# A nanobody against an actinomycete glyoxalase-domain protein

The surface covered by this nanobody consisted mostly of loops, with acidic side chains set among exposed aromatic, proline and methionine residues. The target was a glyoxalase/fosfomycin resistance/dioxygenase domain-containing protein from Actinomycetes.

Target sequence: MAGTISTYVTFNGYTAEVLKHWQEVFGGELNLLTYADTKMEGMPFEPPADALAHGVLTLPGGLISGGDSMDGEYPIRDTAYSMLYNAESVEDARERIATMVAAGGEETMKFETAPWGGSYGQVFDKYGVMWSFSAM

Starting nanobody: EVQLLESGGGEVQPGGSLRLSCAASGFTFSKYLMSWYRQAPGKQREWVSHITLRGSTTYAESVKGRFTISRDNAKNTLYLQMSSLRAEDTAVYYCARIKLRGFNVSVVWGQGTLVTVKP

The predicted pose of the binder on its target:
Amino acid sequence: MAGTISTYVTFNGYTAEVLKHWQEVFGGELNLLTYADTKMEGMPFEPPADALAHGVLTLPGGLISGGDSMDGEYPIRDTAYSMLYNAESVEDARERIATMVAAGGEETMKFETAPWGGSYGQVFDKYGVMWSFSAM
Amino acid sequence: EVQLLESGGGEVQPGGSLRLSCAASGFTFSKYLMSWYRQAPGKQREWVSHITLRGSTTYAESVKGRFTISRDNAKNTLYLQMSSLRAEDTAVYYCARIKLRGFNVSVVWGQGTLVTVKP
Repeated sequence: MAGTISTYVTFNGYTAEVLKHWQEVFGGELNLLTYADTKMEGMPFEPPADALAHGVLTLPGGLISGGDSMDGEYPIRDTAYSMLYNAESVEDARERIATMVAAGGEETMKFETAPWGGSYGQVFDKYGVMWSFSAM
Repeated sequence: EVQLLESGGGEVQPGGSLRLSCAASGFTFSKYLMSWYRQAPGKQREWVSHITLRGSTTYAESVKGRFTISRDNAKNTLYLQMSSLRAEDTAVYYCARIKLRGFNVSVVWGQGTLVTVKP
């Protein structure tokens, strides 16, 4: 099996909630593993029942992984990193954008034909994560 | 220095109610997930509830529907409203700030406040 690269996301105790939102937007299979299920040795406290050790949202074209941080919040907005969805079609992209905006996201760049010929748009989801949408 | 000071414990009859408070200092309270734990005599300290910085709450099954966690970020205070108390809720209750990310684990505990539910 060749090596792969994927995005790993970390939220302050609500990573499972974020991955579920992305499943609502993009579809796919969601698998969640809590710290309670891992039986990690050396824990100075019983992990909260919902603390996510590792979650994976699997799409036909890739995956996103994540886990919780129970310390301070990391920056979500105004970072060097963002998400890109390469849609199957313009219609696919429009459907995903509509779902994300309906859930409380903010469309910051209208999805329309770009100078290079494809279609492009940008949405910040309800958690503040920037999503670019591209379709040929 | 991080400090967590619990109060509000005491004796109560079965079915009664108590409200626990935890005064926090030494850190930016509003940026952290906060937790309640408890330890009954002869038992391991167990997780009771937590509240995220966004206000989402989660509870152990044994207390779901009876306990309510809340926070007041302006007062740097964490609360636990306990109702329908049972004998098995007798424990020392601890306010906690846990850090848990991958294999990095640590905790700051308060001093604890004793809750006794009379037989």

All structures and binding outcomes here were computed predictions, not measurements. Numbering runs sequentially along each chain and follows no antibody scheme. Each mutant was made by editing the running best, initially the starting nanobody.

## Gly102Asn

In CDR3, the backbone of binder Gly102 hydrogen-bonded to target Tyr35. Introduced into this binder, Gly102Asn was a large predicted setback for binding. No reliable pose emerged, perhaps because the loop, as it sat in this design, could not accommodate the side chain.

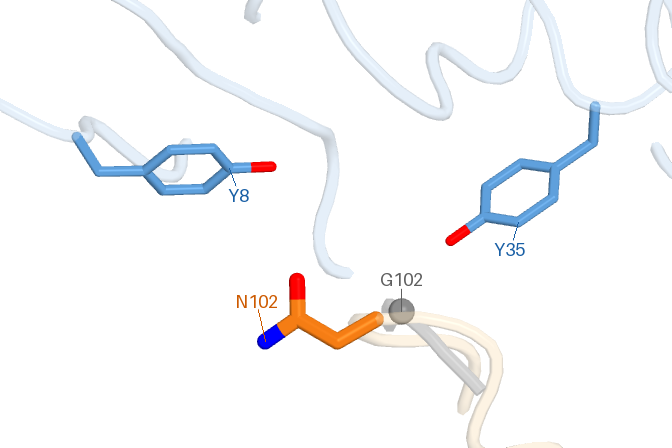
Gly102Asn, with the old residue in gray, the new in orange, and target Tyr8 and Tyr35 in blue. Dashes in these pictures mark polar contacts in a single prediction; the discussion ignores those that don't recur across predictions.

## Tyr32Ser + Leu53Pro + Thr58Gly + Val107Ile

Binder Tyr32 lay against target Asp71 and Gly72, Leu53 against target Asn12 and Glu73, and Val107 against target Phe45, while Thr58 hydrogen-bonded to target Asp50. Predicted affinity improved over the running best, and all four edits were carried forward.

The binder shifted its position. Ser32 grazed target Met70 and Asp71, Pro53 met target Asn12 and Met70, Ile107 rested on target Pro44, and Gly58 made no lasting contact. Binder Lys31 gained backbone hydrogen bonds to target Asn12 and Gly72, and binder Glu46 no longer sat near the like-charged target Glu46. The shift may explain the gain, but no single edit could be credited.

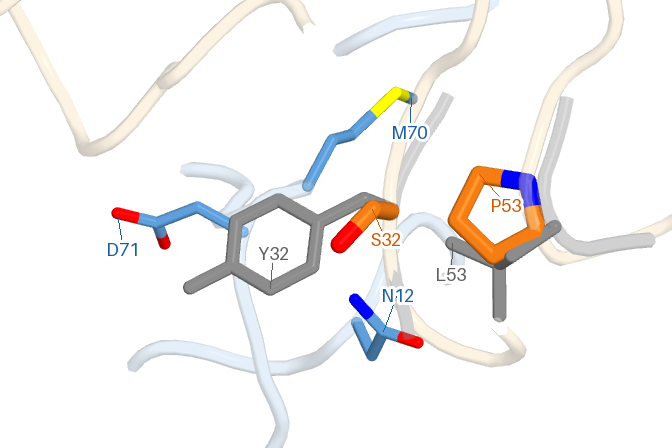
Leu53Pro and Tyr32Ser near target Asn12, Met70 and Asp71, with the old binder laid onto the new pose.

## His50Phe + Leu100Lys + Arg101Glu + Ile107Met

Binder His50 hydrogen-bonded to the target Glu46 backbone, Leu100 contacted target Tyr35, Phe45 and Met70, Arg101 bonded to target Tyr74, and Ile107 touched target Pro44. Carrying these edits, the binder formed a far weaker predicted interaction than the running best. It could not be placed with confidence. Lysine in a hydrophobic patch and glutamate beside an acidic loop were both plausible causes.

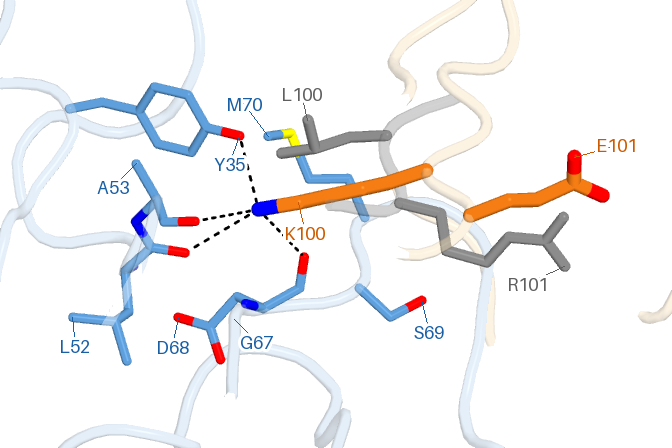
Leu100Lys and Arg101Glu near target Tyr35, Asp68, Ser69 and Met70.

## Leu100Gln

Binder Leu100 sat among target Tyr35, Phe45 and Met70, sharing a backbone hydrogen bond with the methionine. With Leu100Gln, the binder was predicted to rank below the running best. Glutamine kept that bond and added others to target Tyr35 and the Asp68 to Met70 stretch. These apparently did not repay the cost of stripping water from an amide at a site suited to hydrocarbon.

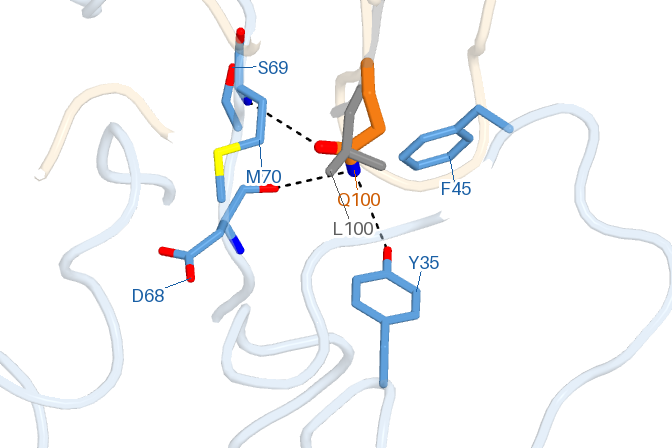
Leu100Gln among target Tyr35, Phe45, Asp68, Ser69 and Met70.

## Lys31Asn

In CDR1, binder Lys31 contacted target Asn12 and Gly72 and formed a salt bridge with target Glu73. Introduced alone, Lys31Asn was a predicted setback for binding. Asparagine still touched the first two, but the salt bridge and the backbone bond to target Gly72 disappeared, as did the one between binder Leu33 and target Met70. Lysine's reach and charge probably helped hold CDR1 against this loop.

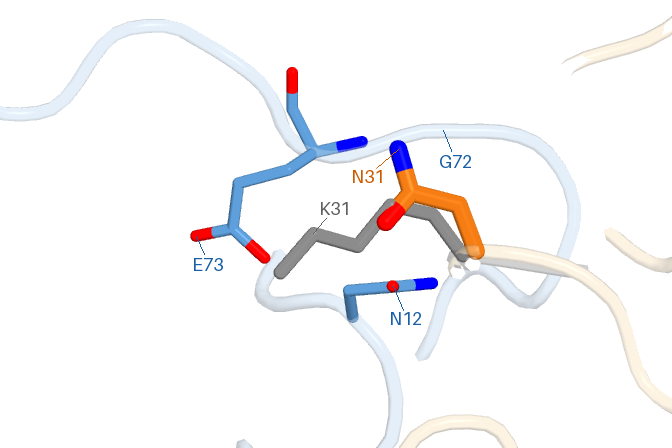
Lys31Asn beside target Asn12, Gly72 and Glu73.

## Leu33Met + Leu100Asn + Arg101Met + Val105Leu

Binder Leu33, Leu100 and Val105 all touched target Phe45, both leucines also held target Met70, and Arg101 bonded to target Tyr74. Computed affinity fell sharply versus the running best. No dependable pose remained, possibly because much of the hydrophobic cluster had been reshaped at once.

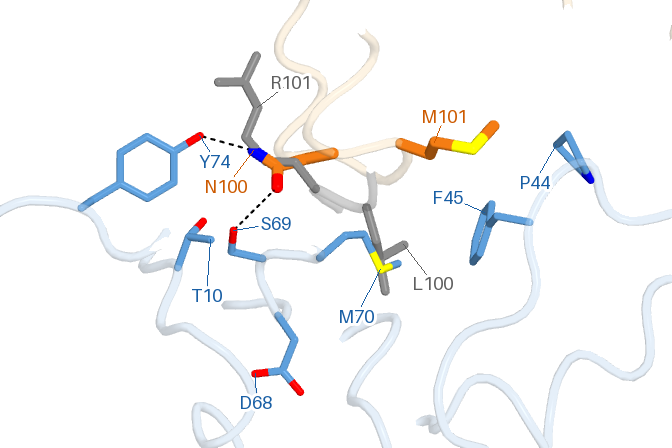
Leu100Asn and Arg101Met near target Phe45, Ser69, Met70 and Tyr74.

## Phe29Ile + Lys31Asn + Ser32Tyr + Arg101Glu

Binder Phe29 had no regular contact, Lys31 paired with target Glu73, Ser32 brushed target Met70 and Asp71, and Arg101 contacted target Ser69 and Tyr74. Carrying these edits, the binder formed a weaker modelled interaction than the running best.

Ile29 remained unengaged, and Tyr32 leaned on target Met70 and Asp71. Asn31 lacked the salt bridge, while Glu101 brought negative charge close to target Asp71. Lys31Asn had already been unfavorable alone, and repulsion may have contributed too.

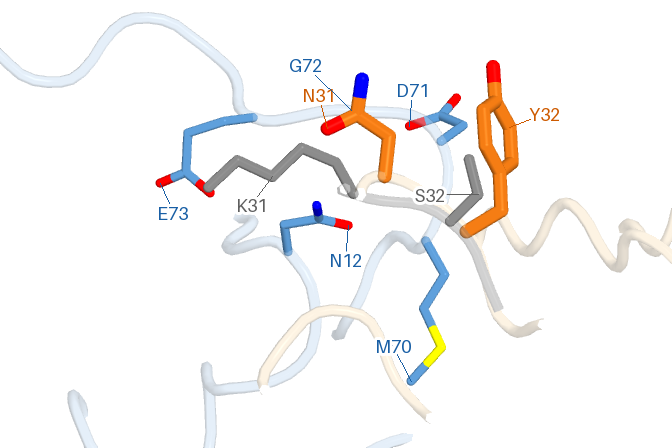
Lys31Asn and Ser32Tyr near target Asn12 and Met70 to Glu73.

## Ser32Tyr + Arg101Gly + Gly102Ser

Binder Ser32 lightly touched target Met70 and Asp71, Arg101 bonded to target Tyr74, and the Gly102 backbone bonded to target Tyr35 and Asp68. With these edits, the binder ranked far below the running best in predicted binding. Its placement was uncertain, but changing adjacent residues may have altered the shape of CDR3.

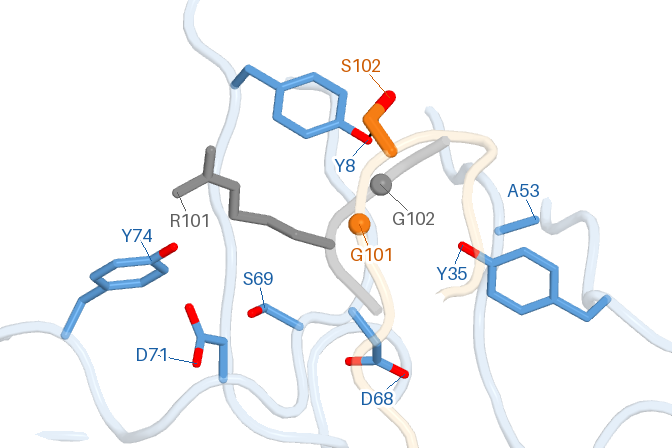
Arg101Gly and Gly102Ser near target Tyr35, Asp68, Ser69 and Tyr74.

## Leu33Tyr + Arg54Gly + Ile107Asp

Binder Leu33 nestled among target Phe45, Pro48 and Met70, Arg54 touched target Tyr14 and paired with target Glu17, and Ile107 met target Pro44. Introduced together, these edits were a large predicted setback. No convincing complex resulted. Crowding by tyrosine, loss of the salt bridge or a carboxylate facing proline could each have mattered.

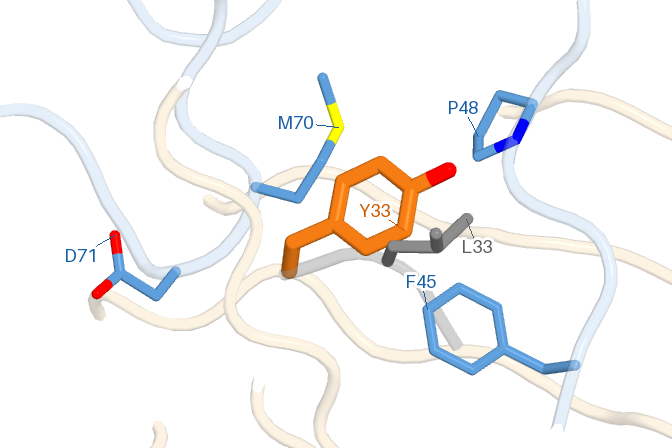
Leu33Tyr among target Phe45, Pro48, Met70 and Asp71.

## Ser32Tyr + Arg54Phe + Arg101Gly

Binder Ser32 skimmed target Met70 and Asp71, while Arg54 engaged target Glu17 and Arg101 engaged target Tyr74. Expected affinity was greatly diminished versus the running best. There was no trustworthy pose to inspect, though removing two arginines plausibly reduced attraction to this acidic surface.

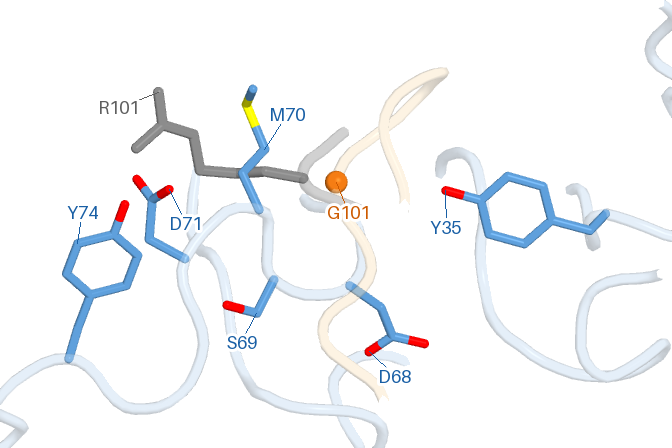
Arg101Gly near target Ser69, Asp71 and Tyr74.

## Gly102Asn

The backbone of binder Gly102 now bonded to target Asp68 as well as Tyr35. Carrying Gly102Asn, the binder formed a stronger predicted interaction than the running best, and the edit was kept.

Asn102 traded those bonds for one to target Tyr8. Binder Arg97 gained a salt bridge with target Asp71, and binder Arg101 bonded to that residue's backbone. The same edit had fared very poorly in the starting design, so the four edits adopted since then had changed its effect, probably by shifting the pose.

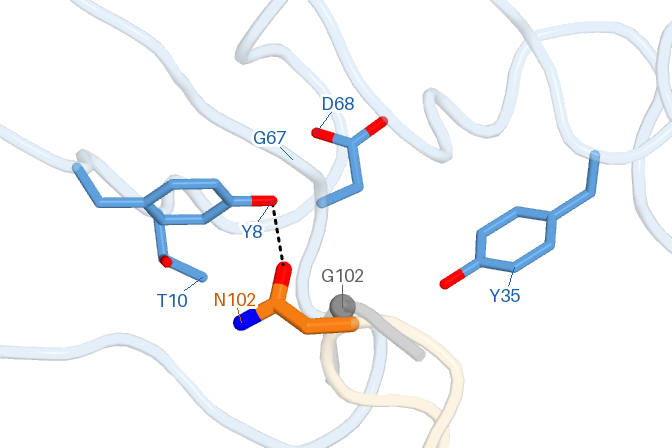
Gly102Asn near target Tyr8, Tyr35 and Asp68.

## Lys99Arg

Binder Lys99 rested against target Asp71. With Lys99Arg, the binder was predicted to rank alongside the running best, and lysine stayed. Arginine added a salt bridge to that aspartate, but lysine may already have supplied similar electrostatic attraction.

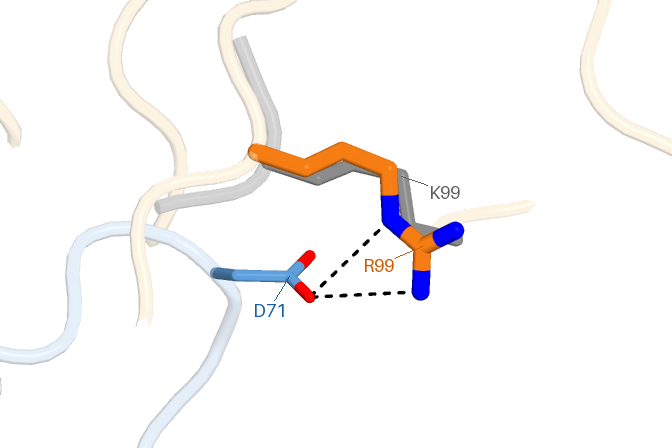
Lys99Arg beside target Asp71.

## His50Lys + Asn102Met + Val105Met

Binder His50 touched target Pro48, Asn102 bonded to target Tyr8, and Val105 covered target Pro44 and Phe45. Introduced into this binder, the edits were a severe setback for computed binding. No pose was well defined. Methionine could not reproduce the amide's hydrogen bonding, and the longer side chains may have fitted poorly against the target's proline-rich loop.

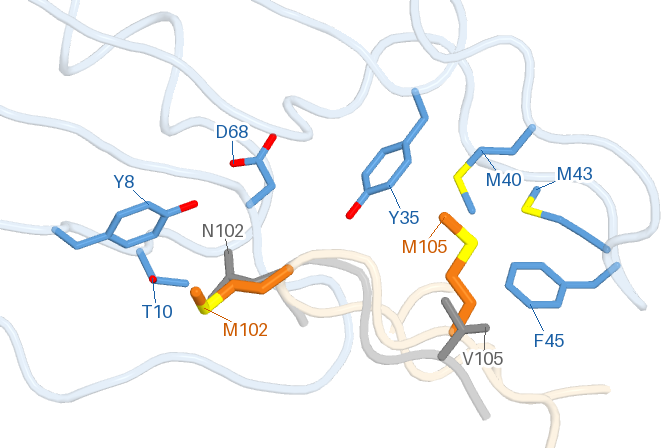
Val105Met and Asn102Met near target Tyr8, Tyr35, Met43 and Phe45.

## Gly55Asp + Arg97Asn + Phe103Pro

Binder Gly55 had no persistent contact, Arg97 paired with target Asp71, and Phe103 lay on target Tyr35, Met40 and Ala53. Predicted affinity improved over the running best, and all three edits were carried forward.

Neither Asp55 nor Asn97 held a contact, and Pro103 only grazed target Tyr35. However, binder Lys99 now formed a salt bridge with target Asp71, and binder Asn102 added bonds to target Tyr35 and the target Ala53 backbone. Binder Leu100 left target Phe45. Proline may have stiffened CDR3 in a useful shape, although its effect was not isolated.

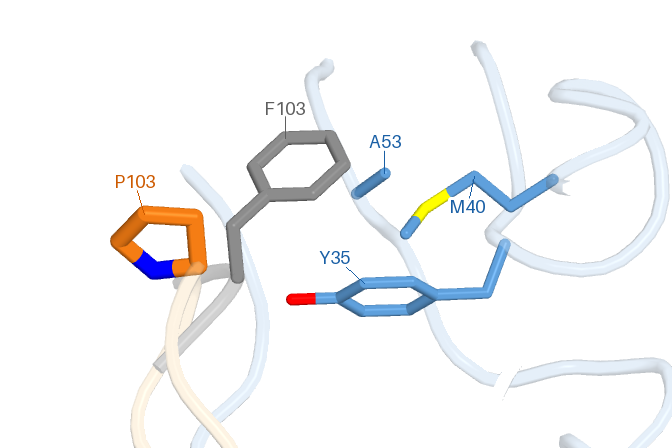
Phe103Pro near target Tyr35, Met40 and Ala53.

## Lys99Asp

Binder Lys99 was salt-bridged to target Asp71. Carrying Lys99Asp, the binder formed a far weaker modelled interaction than the running best. No credible pose remained. Since arginine had been tolerated here, turning attraction into repulsion was the likely cause.

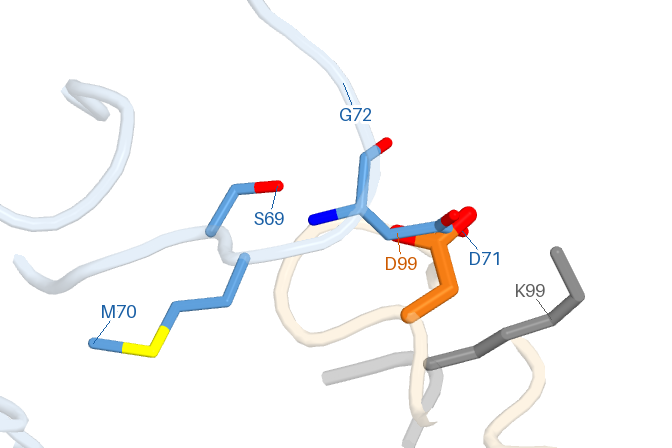
Lys99Asp laid onto the earlier design's pose, near target Ser69 to Gly72.

## Ser32Gly + Thr52His + Ser56Gly

Binder Thr52 sat against target Pro48 and Met70, while Ser32 brushed target Met70 and Gly72, and Ser56 brushed target Asp50. With these edits, the binder was predicted to rank far below the running best.

His52 kept threonine's contacts and bonded to the target Gly13 backbone, Gly32 still grazed target Met70, and Gly56 lost touch. These contacts did not explain so large a drop. The glycines may have loosened their loops.

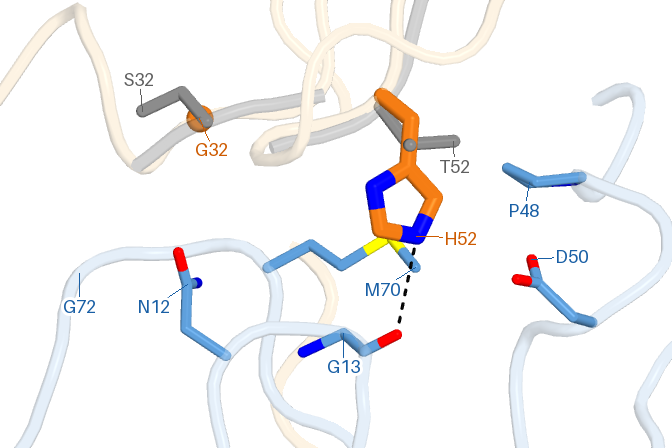
Thr52His and Ser32Gly near target Gly13, Pro48, Met70 and Gly72.

## Tyr32Ser + Leu53Pro + Gly55Asp + Thr58Gly + Arg97Asn + Gly102Asn + Phe103Pro + Val107Ile

The best design overall combined these edits. It ranked far above the start in predicted binding and had a confidently modelled interface.

Final nanobody: EVQLLESGGGEVQPGGSLRLSCAASGFTFSKSLMSWYRQAPGKQREWVSHITPRDSTGYAESVKGRFTISRDNAKNTLYLQMSSLRAEDTAVYYCANIKLRNPNVSIVWGQGTLVTVKP

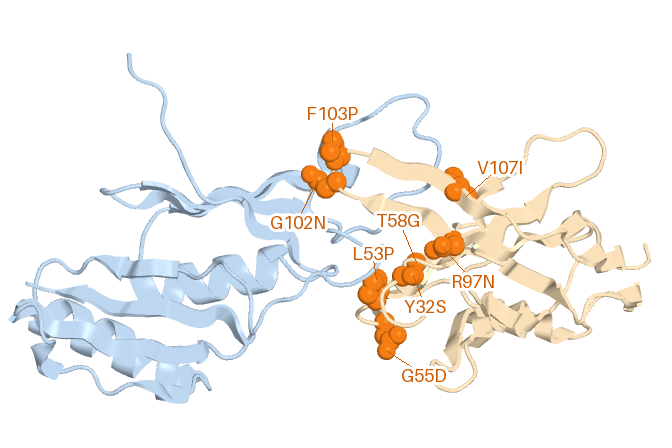
The final complex, with the target pale blue, the binder pale orange and side chains that differ from the start as orange spheres.

## What this target wants from a binder

The predictions favored a nonpolar center around target Met70 and Phe45. Binder Leu33 and Leu100 held the methionine through both side chain and backbone, while binder Ile98, Val105 and Ile107 covered target Pro44 and Phe45. Of these positions only 100 was tested alone, and it preferred leucine to glutamine despite the latter's extra hydrogen bonds.

Around that center they favored positive charge: lysine at binder position 31 for target Glu73, and lysine or arginine at 99 for target Asp71. Binder Arg54 and Arg101 ended up paired with target Glu17 and Asp71 respectively, though they were only ever replaced alongside other edits. Not every charge was needed, since binder Arg97 was lost in an improved mutant. Asparagine at binder position 102 suited target Tyr8 and Tyr35, but was favored only after the pose had shifted.

The predictions argued against an acid at binder position 99, polar side chains at 100 and asparagine at 31. Less directly, they also disfavored an acid at 101, extra bulk at 33, and glycines at 32 and 56 combined with histidine at 52.